Interviewer: The target is a LysR family transcriptional regulator from Mailhella: MKIPVKVRYRLWLECENEYVFGNGVAALLLGVEELGSLKKAAESLDMPYRGAWGRIHKAEKALGIALLDRPSDRQKGVTLTEDGRRLLEFFQRVDGQCGDHLARCLEEENPEYFEIDGIGH

The starting nanobody, numbered sequentially along its chain, is: QVQLVESGGGSVQAGGSLRLSCAASGTTSGIRLMGWFRQAPGKEREGVAALYFGLGLIYYADSVKGRFTVSLDNAKNTVYLQMNSLKPEDTALYYCAASRRARVISKGDTDGFYWGQGTQVTVSA

Here is the predicted structure of the unmutated complex.
Amino acid sequence: MKIPVKVRYRLWLECENEYVFGNGVAALLLGVEELGSLKKAAESLDMPYRGAWGRIHKAEKALGIALLDRPSDRQKGVTLTEDGRRLLEFFQRVDGQCGDHLARCLEEENPEYFEIDGIGH
Amino acid sequence: QVQLVESGGGSVQAGGSLRLSCAASGTTSGIRLMGWFRQAPGKEREGVAALYFGLGLIYYADSVKGRFTVSLDNAKNTVYLQMNSLKPEDTALYYCAASRRARVISKGDTDGFYWGQGTQVTVSA
Repeated sequence: MKIPVKVRYRLWLECENEYVFGNGVAALLLGVEELGSLKKAAESLDMPYRGAWGRIHKAEKALGIALLDRPSDRQKGVTLTEDGRRLLEFFQRVDGQCGDHLARCLEEENPEYFEIDGIGH
Repeated sequence: QVQLVESGGGSVQAGGSLRLSCAASGTTSGIRLMGWFRQAPGKEREGVAALYFGLGLIYYADSVKGRFTVSLDNAKNTVYLQMNSLKPEDTALYYCAASRRARVISKGDTDGFYWGQGTQVTVSA
């Protein structure tokens, strides 16, 4: 009987040896694009809204760029800056390429003691 | 190669419930996104609900929030769509979809998706 396993990895960006951008910040930025506001993104992630802003601010400070744009019209929600969208796209592209390669590697494996199983990353 | 097999469609009266299932097989490692789309007669296909794996984000269309729940059973490689309080407006062909990329579903970005064959959901008044 083979042991069912799921193969996982993580990708993150560091600046000056500090973690600055990974799945957490990416999920918030994607959530702003997908759901229309940071509040909705935070709710979807079961994360306090203040905490979501804290993660964004920490990443922005470490990177030296703005990731979200706060319009002067307070009735409008935040949006990604051009830099924020480019960084999200970069992260997703590299992460997706890593996942594609992992999938190809696992297709070539037939490990004796493990059954490769599971959906996702 | 990823294969998606839907089940659970059918006919119900308004206010009823259905649970759709989508079993994934093949090379499922590296899938970033699985979810459900629907297409009603005379309308464009729209995203209904999706799970973003690794990121933890869950998407729901505004029209289904609070009524539909998307979930994953890891042991069975199966994504479910629990549909409660169904309305005639929910009548559509429902497709399971998967992607190795975290696409923005609300903007209709489905480039490179794997698709199931679809399962019909009909809700009578």

Designer: All structures and outcomes here are computed, not measured, and real binding may differ.

Interviewer: The first trial makes Ser29→Phe and Gly30→Ser in the binder's CDR1. Ser29 only grazes the target around Ala103, while Gly30 forms a backbone hydrogen bond with target Gly120. What happens?

Designer: Predicted affinity increases, and this becomes the current lead. Phe29 rests against target Val7, Leu102 and Ala103, while Ser30 loses the backbone bond. Covering that hydrophobic patch probably outweighs the loss.

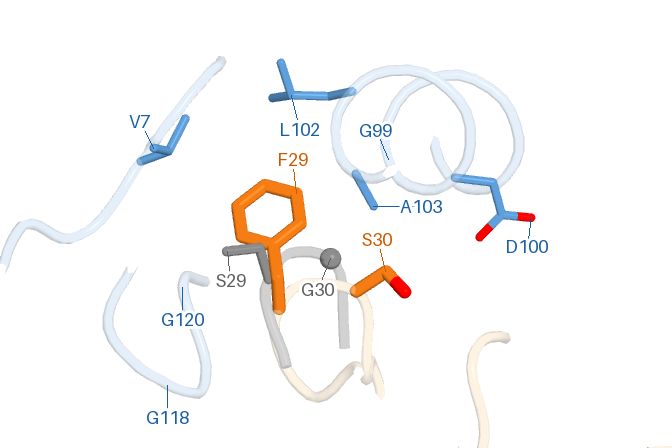
Ser29→Phe and Gly30→Ser near target Val7, Leu102, Ala103 and Gly120, with old side chains gray, new ones orange and target residues blue. Here and below, any dashes link polar atoms that lie close in one sampled model; some don't hold up in repeat predictions, and the text doesn't count them.

Interviewer: Next are Arg32→Glu in CDR1 and Tyr59→Asn in CDR2. Arg32 forms a salt bridge with target Asp95 and a hydrogen bond with Tyr9; Tyr59 leans on target Glu34.

Designer: The predicted effect is strongly negative. The model cannot place the binder reliably. Glutamate would face a like charge at Asp95, a plausible cause, though losing the tyrosine may contribute.

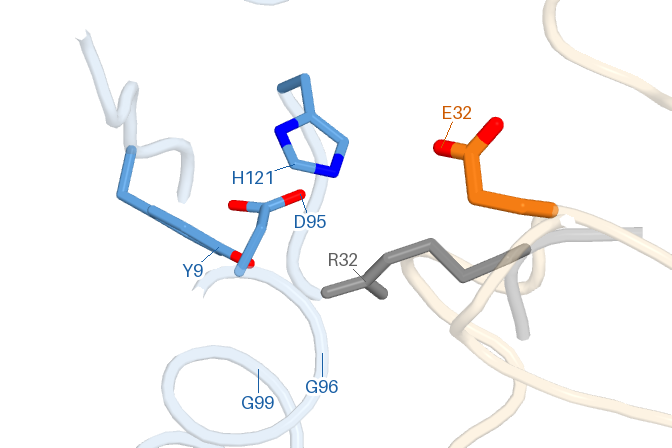
Arg32→Glu with target Tyr9, Asp95 and His121.

Interviewer: What about Arg32→Met with Gly56→Ala and Leu57→Asn in CDR2? Arg32 holds Asp95, Gly56 skims target Ser44 and Leu45, and Leu57 nestles among target Leu30, Gly31, Glu34 and Leu45.

Designer: This is a much poorer predicted binder, with no dependable placement. Methionine cannot form the salt bridge, and polar asparagine seems ill suited to a leucine-lined surface, but the effects cannot be separated.

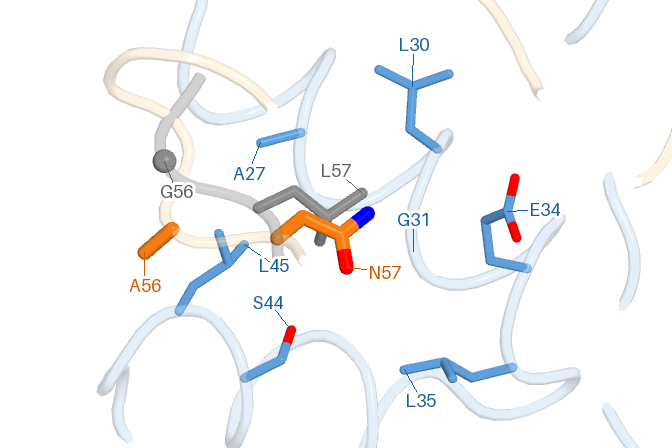
Leu57→Asn and Gly56→Ala with target Leu30, Gly31, Ser44 and Leu45.

Interviewer: Then come Tyr52→Asp in CDR2 and Val104→Ile in CDR3. Tyr52 covers target Leu30 and hydrogen-bonds to Glu34; Val104 lies against target Glu33 and Glu34.

Designer: The modelled interface deteriorates. Ile104 additionally reaches Leu30, but Asp52 hardly meets it and loses the Glu34 bond. A short, acidic side chain probably cannot replace a ring that serves both a hydrophobic and an acidic neighbour.

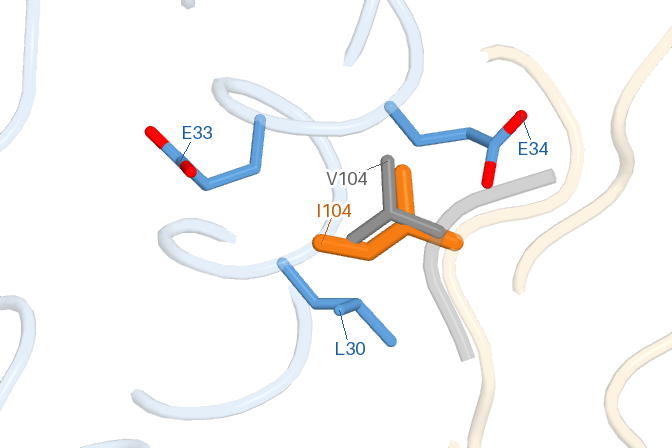
Val104→Ile with target Leu30, Glu33 and Glu34.

Interviewer: How do Phe53→Tyr and Leu55→Ile in CDR2 fare with Arg101→Lys in CDR3? On the target, Phe53 touches Ile119, Leu55 touches Asn23 and Ala27, and Arg101 lies over Gly96 and pairs with Asp100.

Designer: They are predicted to impair binding greatly. Tyr53 and Lys101 make no lasting contact, and Ile55 keeps only Ala27. Even conservative mutations change shape and reach, which may matter here.

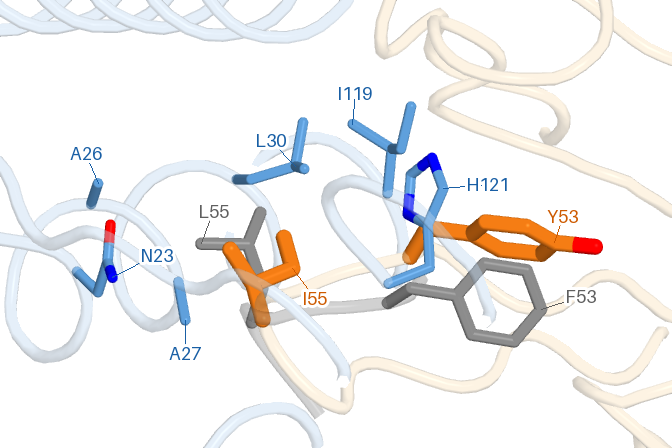
Leu55→Ile and Phe53→Tyr with target Asn23, Ala27 and Ile119.

Interviewer: Take Thr28→Ala in CDR1 with Tyr52→Ser. Thr28 brushes target Gly118 and Ile119, while Tyr52 engages Leu30 and Glu34.

Designer: Predicted affinity decreases sharply, and the binder's position becomes uncertain. Since Thr28 makes so little contact, the missing tyrosine is the likelier cause, consistent with the aspartate trial.

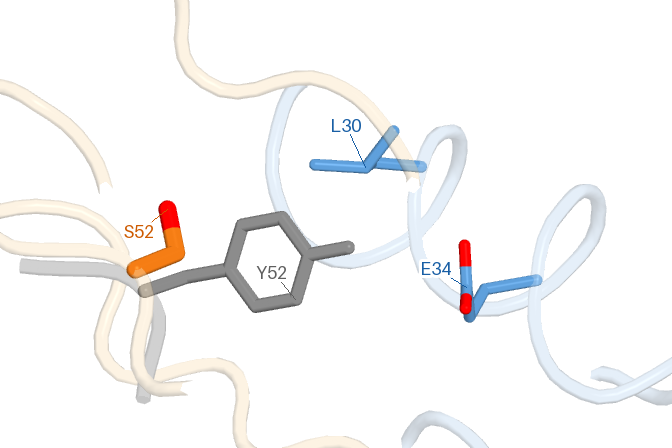
Tyr52→Ser with target Leu30 and Glu34.

Interviewer: Another trial combines Ser30→Pro, Leu57→Met and, in CDR3, Arg103→Ile. Ser30 is loosely beside target Gly99 and Asp100, Leu57 fills its spot by Leu30 and Leu45, and Arg103 grazes Glu34.

Designer: The modelled interface deteriorates badly. Pro30 meets target Gly99 and Ile119 and Ile103 stays peripheral, but Met57 loses Leu45. Binder Phe29 also leaves Leu102, and Phe53 leaves Ile119. Proline's rigid backbone may disturb CDR1 and its neighbours.

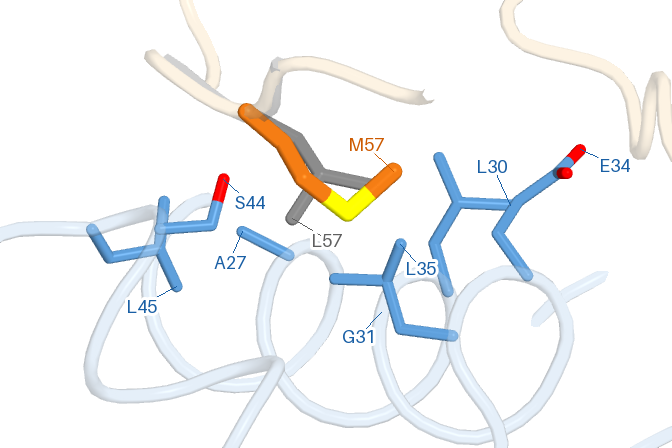
Leu57→Met with target Leu30, Gly31, Glu34 and Leu45.

Interviewer: And Ala102→Asn with Val104→Lys, both in CDR3? Ala102 bonds to target Gln92 through its backbone, and Val104 sits against Glu33 and Glu34.

Designer: The pair is predicted to improve binding, and both enter the current lead. Asn102 touches and hydrogen-bonds to Gln92. Lys104 forms a salt bridge with Glu33, although binder Lys107 loses its own. With that bridge merely changing hands, the amide pairing may be the real gain, but neither mutation appears alone.

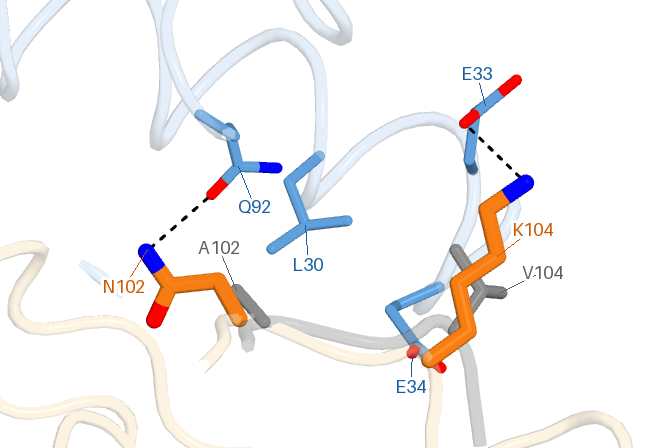
Val104→Lys and Ala102→Asn with target Glu33, Glu34 and Gln92.

Interviewer: Now Phe29→Asp, Arg32→Lys and Leu55→Tyr. Phe29 contacts target Leu102, Ala103, Leu106 and Ile116; Arg32 holds Asp95 and Tyr9; Leu55 touches Asn23 and Ala27.

Designer: Predicted affinity is essentially unchanged, so the current lead stays. Asp29 hydrogen-bonds to the backbone of target Val7 and still touches Leu106. Lys32 keeps the Tyr9 bond without the salt bridge, and Tyr55 spreads onto target Ala26 and Leu30. Binder Arg101 loses its Asp100 bridge too. The new contacts may offset the losses, so neither Phe29 nor these bridges look indispensable.

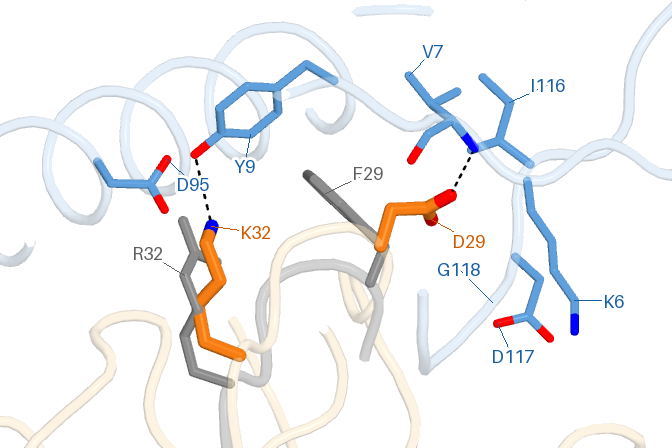
Phe29→Asp and Arg32→Lys with target Val7, Tyr9 and Asp95.

Interviewer: What of Ser30→Gly, Ile31→Leu and Lys104→Leu? In CDR1, Ser30 lightly touches target Gly99, and Ile31 skims Ile119 and Gly120. Lys104 pairs with Glu33.

Designer: The predicted effect is positive, and all three join the current lead. Gly30 restores the backbone bond to Gly120, Leu31 stays marginal, and Leu104 gives up the salt bridge but reaches target Leu30. Phe29 now also contacts target Val7, Tyr9 and His121. Glycine's flexibility may let the loop settle while leucine buries more hydrophobic surface.

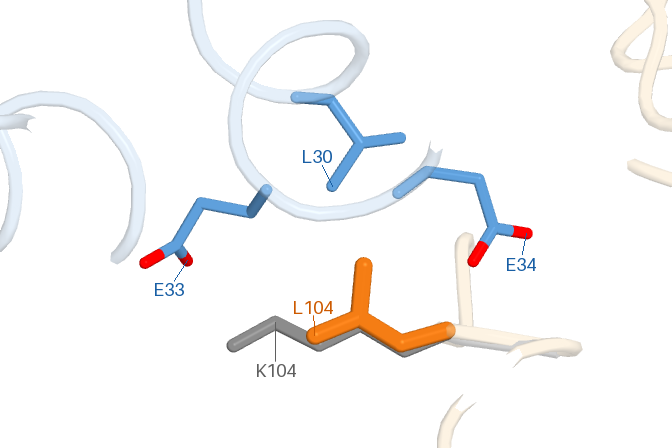
Lys104→Leu with target Leu30, Glu33 and Glu34.

Interviewer: Consider Phe29→Tyr, Phe53→Tyr and Tyr59→Thr. Phe29 occupies a pocket including target Val7, Tyr9, Leu102 and Leu106, Phe53 touches Ile119, and Tyr59 touches Glu34.

Designer: The result is a far poorer predicted binder. Thr59 touches target Glu34 and Leu35, but Tyr53 again lacks Ile119, and Tyr29 leaves most of the pocket, lying by Ala103, Gly118 and Ile119. The added hydroxyls may not fit where the plain rings do.

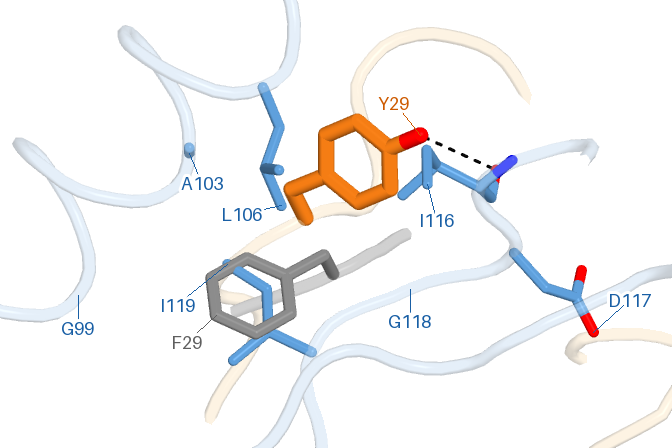
Phe29→Tyr with target Ala103, Leu106, Gly118 and Ile119.

Interviewer: How about Phe53→Arg and Leu57→Phe? Phe53 rests on Ile119, and Leu57 on target Leu30, Gly31 and Leu45.

Designer: Predicted affinity decreases steeply. Arg53 finds no stable partner, and Phe57 trades Leu30 and Leu45 for Glu34, Leu35 and Ser44. A charge probably suits Ile119 poorly, and the ring may be too bulky for leucine's niche.

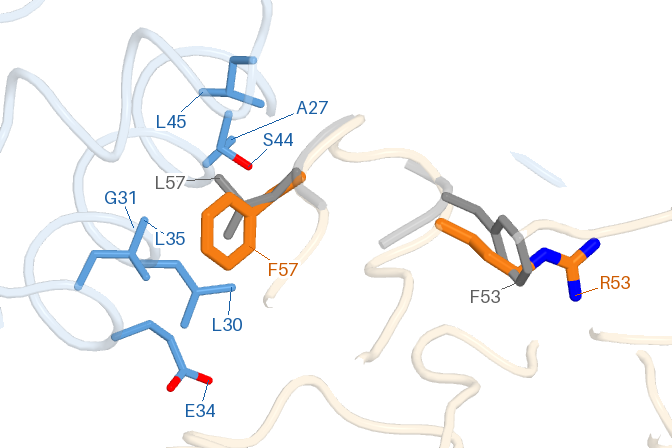
Leu57→Phe and Phe53→Arg with target Leu30, Leu35, Ser44 and Leu45.

Interviewer: Next, Leu57→Lys and Leu104→Tyr. Both leucines touch target Leu30, with Leu57 also by Gly31 and Leu45, and Leu104 by Glu33 and Glu34.

Designer: The modelled interface deteriorates severely, and the binder shifts. Lys57 pairs with target Asp100 but approaches the like charge of target Arg104, while Tyr104 moves to target Ala103 and Ile119. These contacts probably reflect a lost fit around Leu30 more than a useful new site.

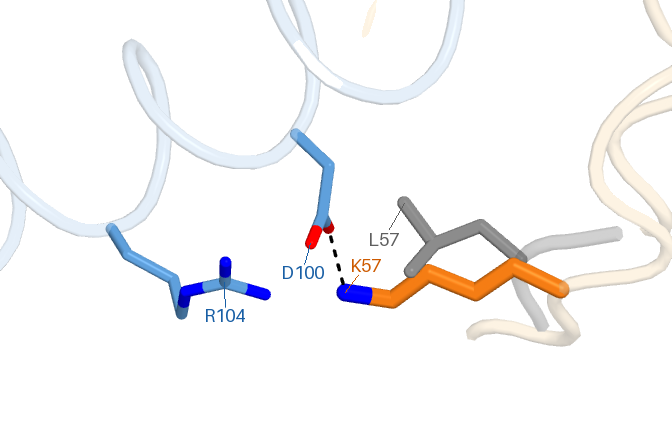
Leu57→Lys with target Asp100 and Arg104, with the old binder laid onto the new pose.

Interviewer: What follows from Leu57→Ser and Arg101→Lys? Leu57 sits by Leu30 and Leu45; Arg101 bonds to the Gly96 backbone and pairs with Asp100.

Designer: The predicted effect is heavily negative, with no trustworthy arrangement. Serine would leave hydrophobic surface uncovered, and lysine offers less reach and fewer hydrogen bonds than arginine. Either could be responsible.

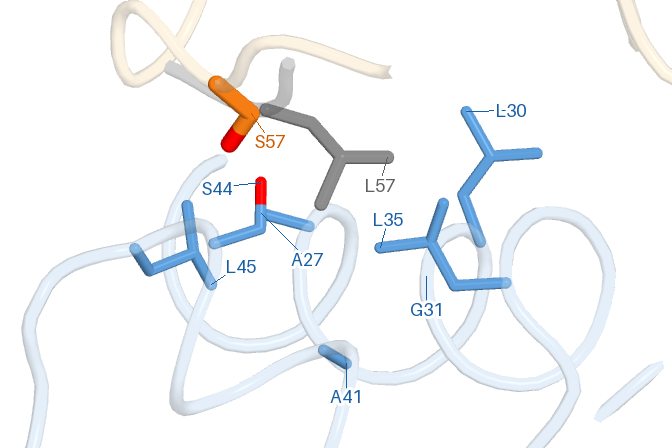
Leu57→Ser with target Leu30, Gly31 and Leu45, with the variant laid onto the earlier design's pose.

Interviewer: And Phe29→Ser with Leu104→Val, both starting residues? Phe29 fills the pocket by Val7 and Leu102, and Leu104 spans Leu30, Glu33 and Glu34.

Designer: They are predicted to impair binding substantially. Ser29 only grazes the pocket, Val104 no longer reaches Leu30, and binder Gly30 loses its backbone bond. The binder's Lys107 regains its Glu33 bridge, but that apparently cannot make up for the lost packing.

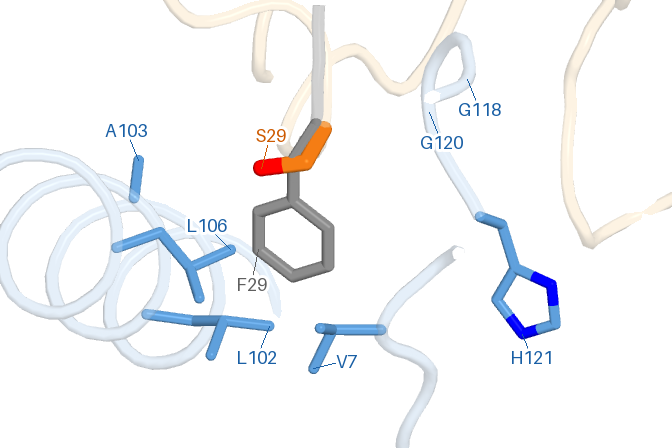
Phe29→Ser with target Val7, Leu102, Ala103 and Leu106.

Interviewer: What about Phe29→Ala and Leu57→Val? Phe29 contacts Val7, Leu102, Ala103 and their neighbours, and Leu57 contacts Leu30, Gly31 and Leu45.

Designer: This is a poorer predicted binder. Ala29 keeps only Ala103, and Val57 gains Ala27 but loses Leu45. Both remain hydrophobic, yet are probably too short to fill their sites.

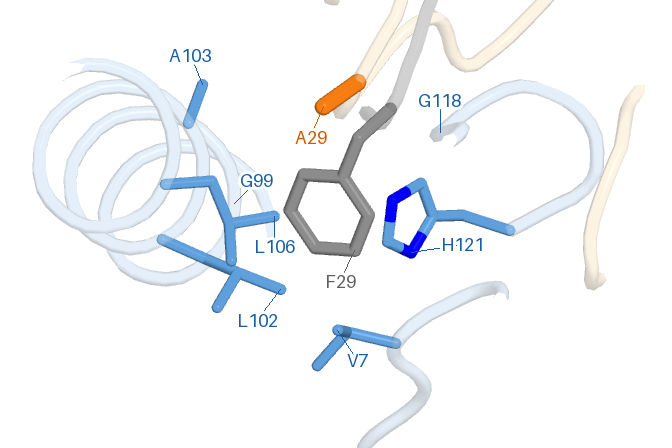
Phe29→Ala with target Val7, Leu102, Ala103 and Leu106.

Interviewer: Which design is best overall?

Designer: The current lead from the tenth trial, a far better predicted binder than the start, with a confidently modelled interface. It carries Ser29→Phe, Ile31→Leu, Ala102→Asn and Val104→Leu, with Gly30 restored: QVQLVESGGGSVQAGGSLRLSCAASGTTFGLRLMGWFRQAPGKEREGVAALYFGLGLIYYADSVKGRFTVSLDNAKNTVYLQMNSLKPEDTALYYCAASRRNRLISKGDTDGFYWGQGTQVTVSA

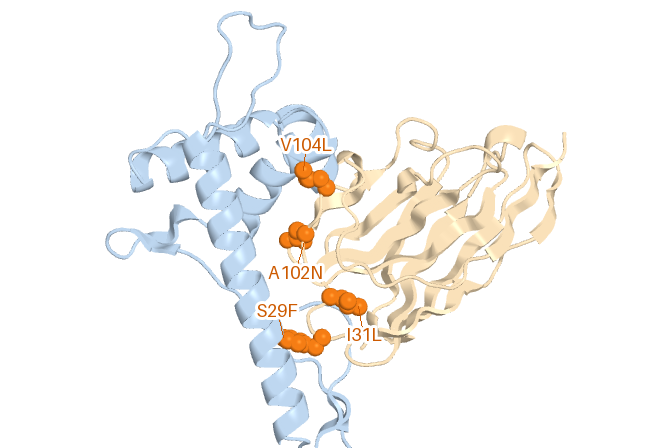
The final complex, with the target pale blue, the binder pale orange and side chains that differ from the start as orange spheres.

Interviewer: So what does this target want from a binder?

Designer: The predictions favor well-fitted hydrophobic side chains in two regions. In the first, binder Phe29 fills the pocket around target Val7, Leu102 and Leu106, with Phe53 on nearby Ile119 and Gly30 bonding to the Gly120 backbone. In the second, binder Tyr52, Leu55, Leu57 and Leu104 surround target Leu30. Polar partners complete the interface: binder Arg32 with target Asp95, Arg101 with Asp100, Asn102 with Gln92, and the Tyr52 hydroxyl and CDR3 backbone with Glu34.

Because the mutations come in groups, individual verdicts are inferences. The predictions argue against small residues at binder position 52, replacing Phe53 or Leu57, lysine at 101, and losing the positive charge at 32. At 29 they disfavor serine, alanine and tyrosine, although aspartate, with a hydrogen bond of its own, breaks even alongside Lys32 and Tyr55.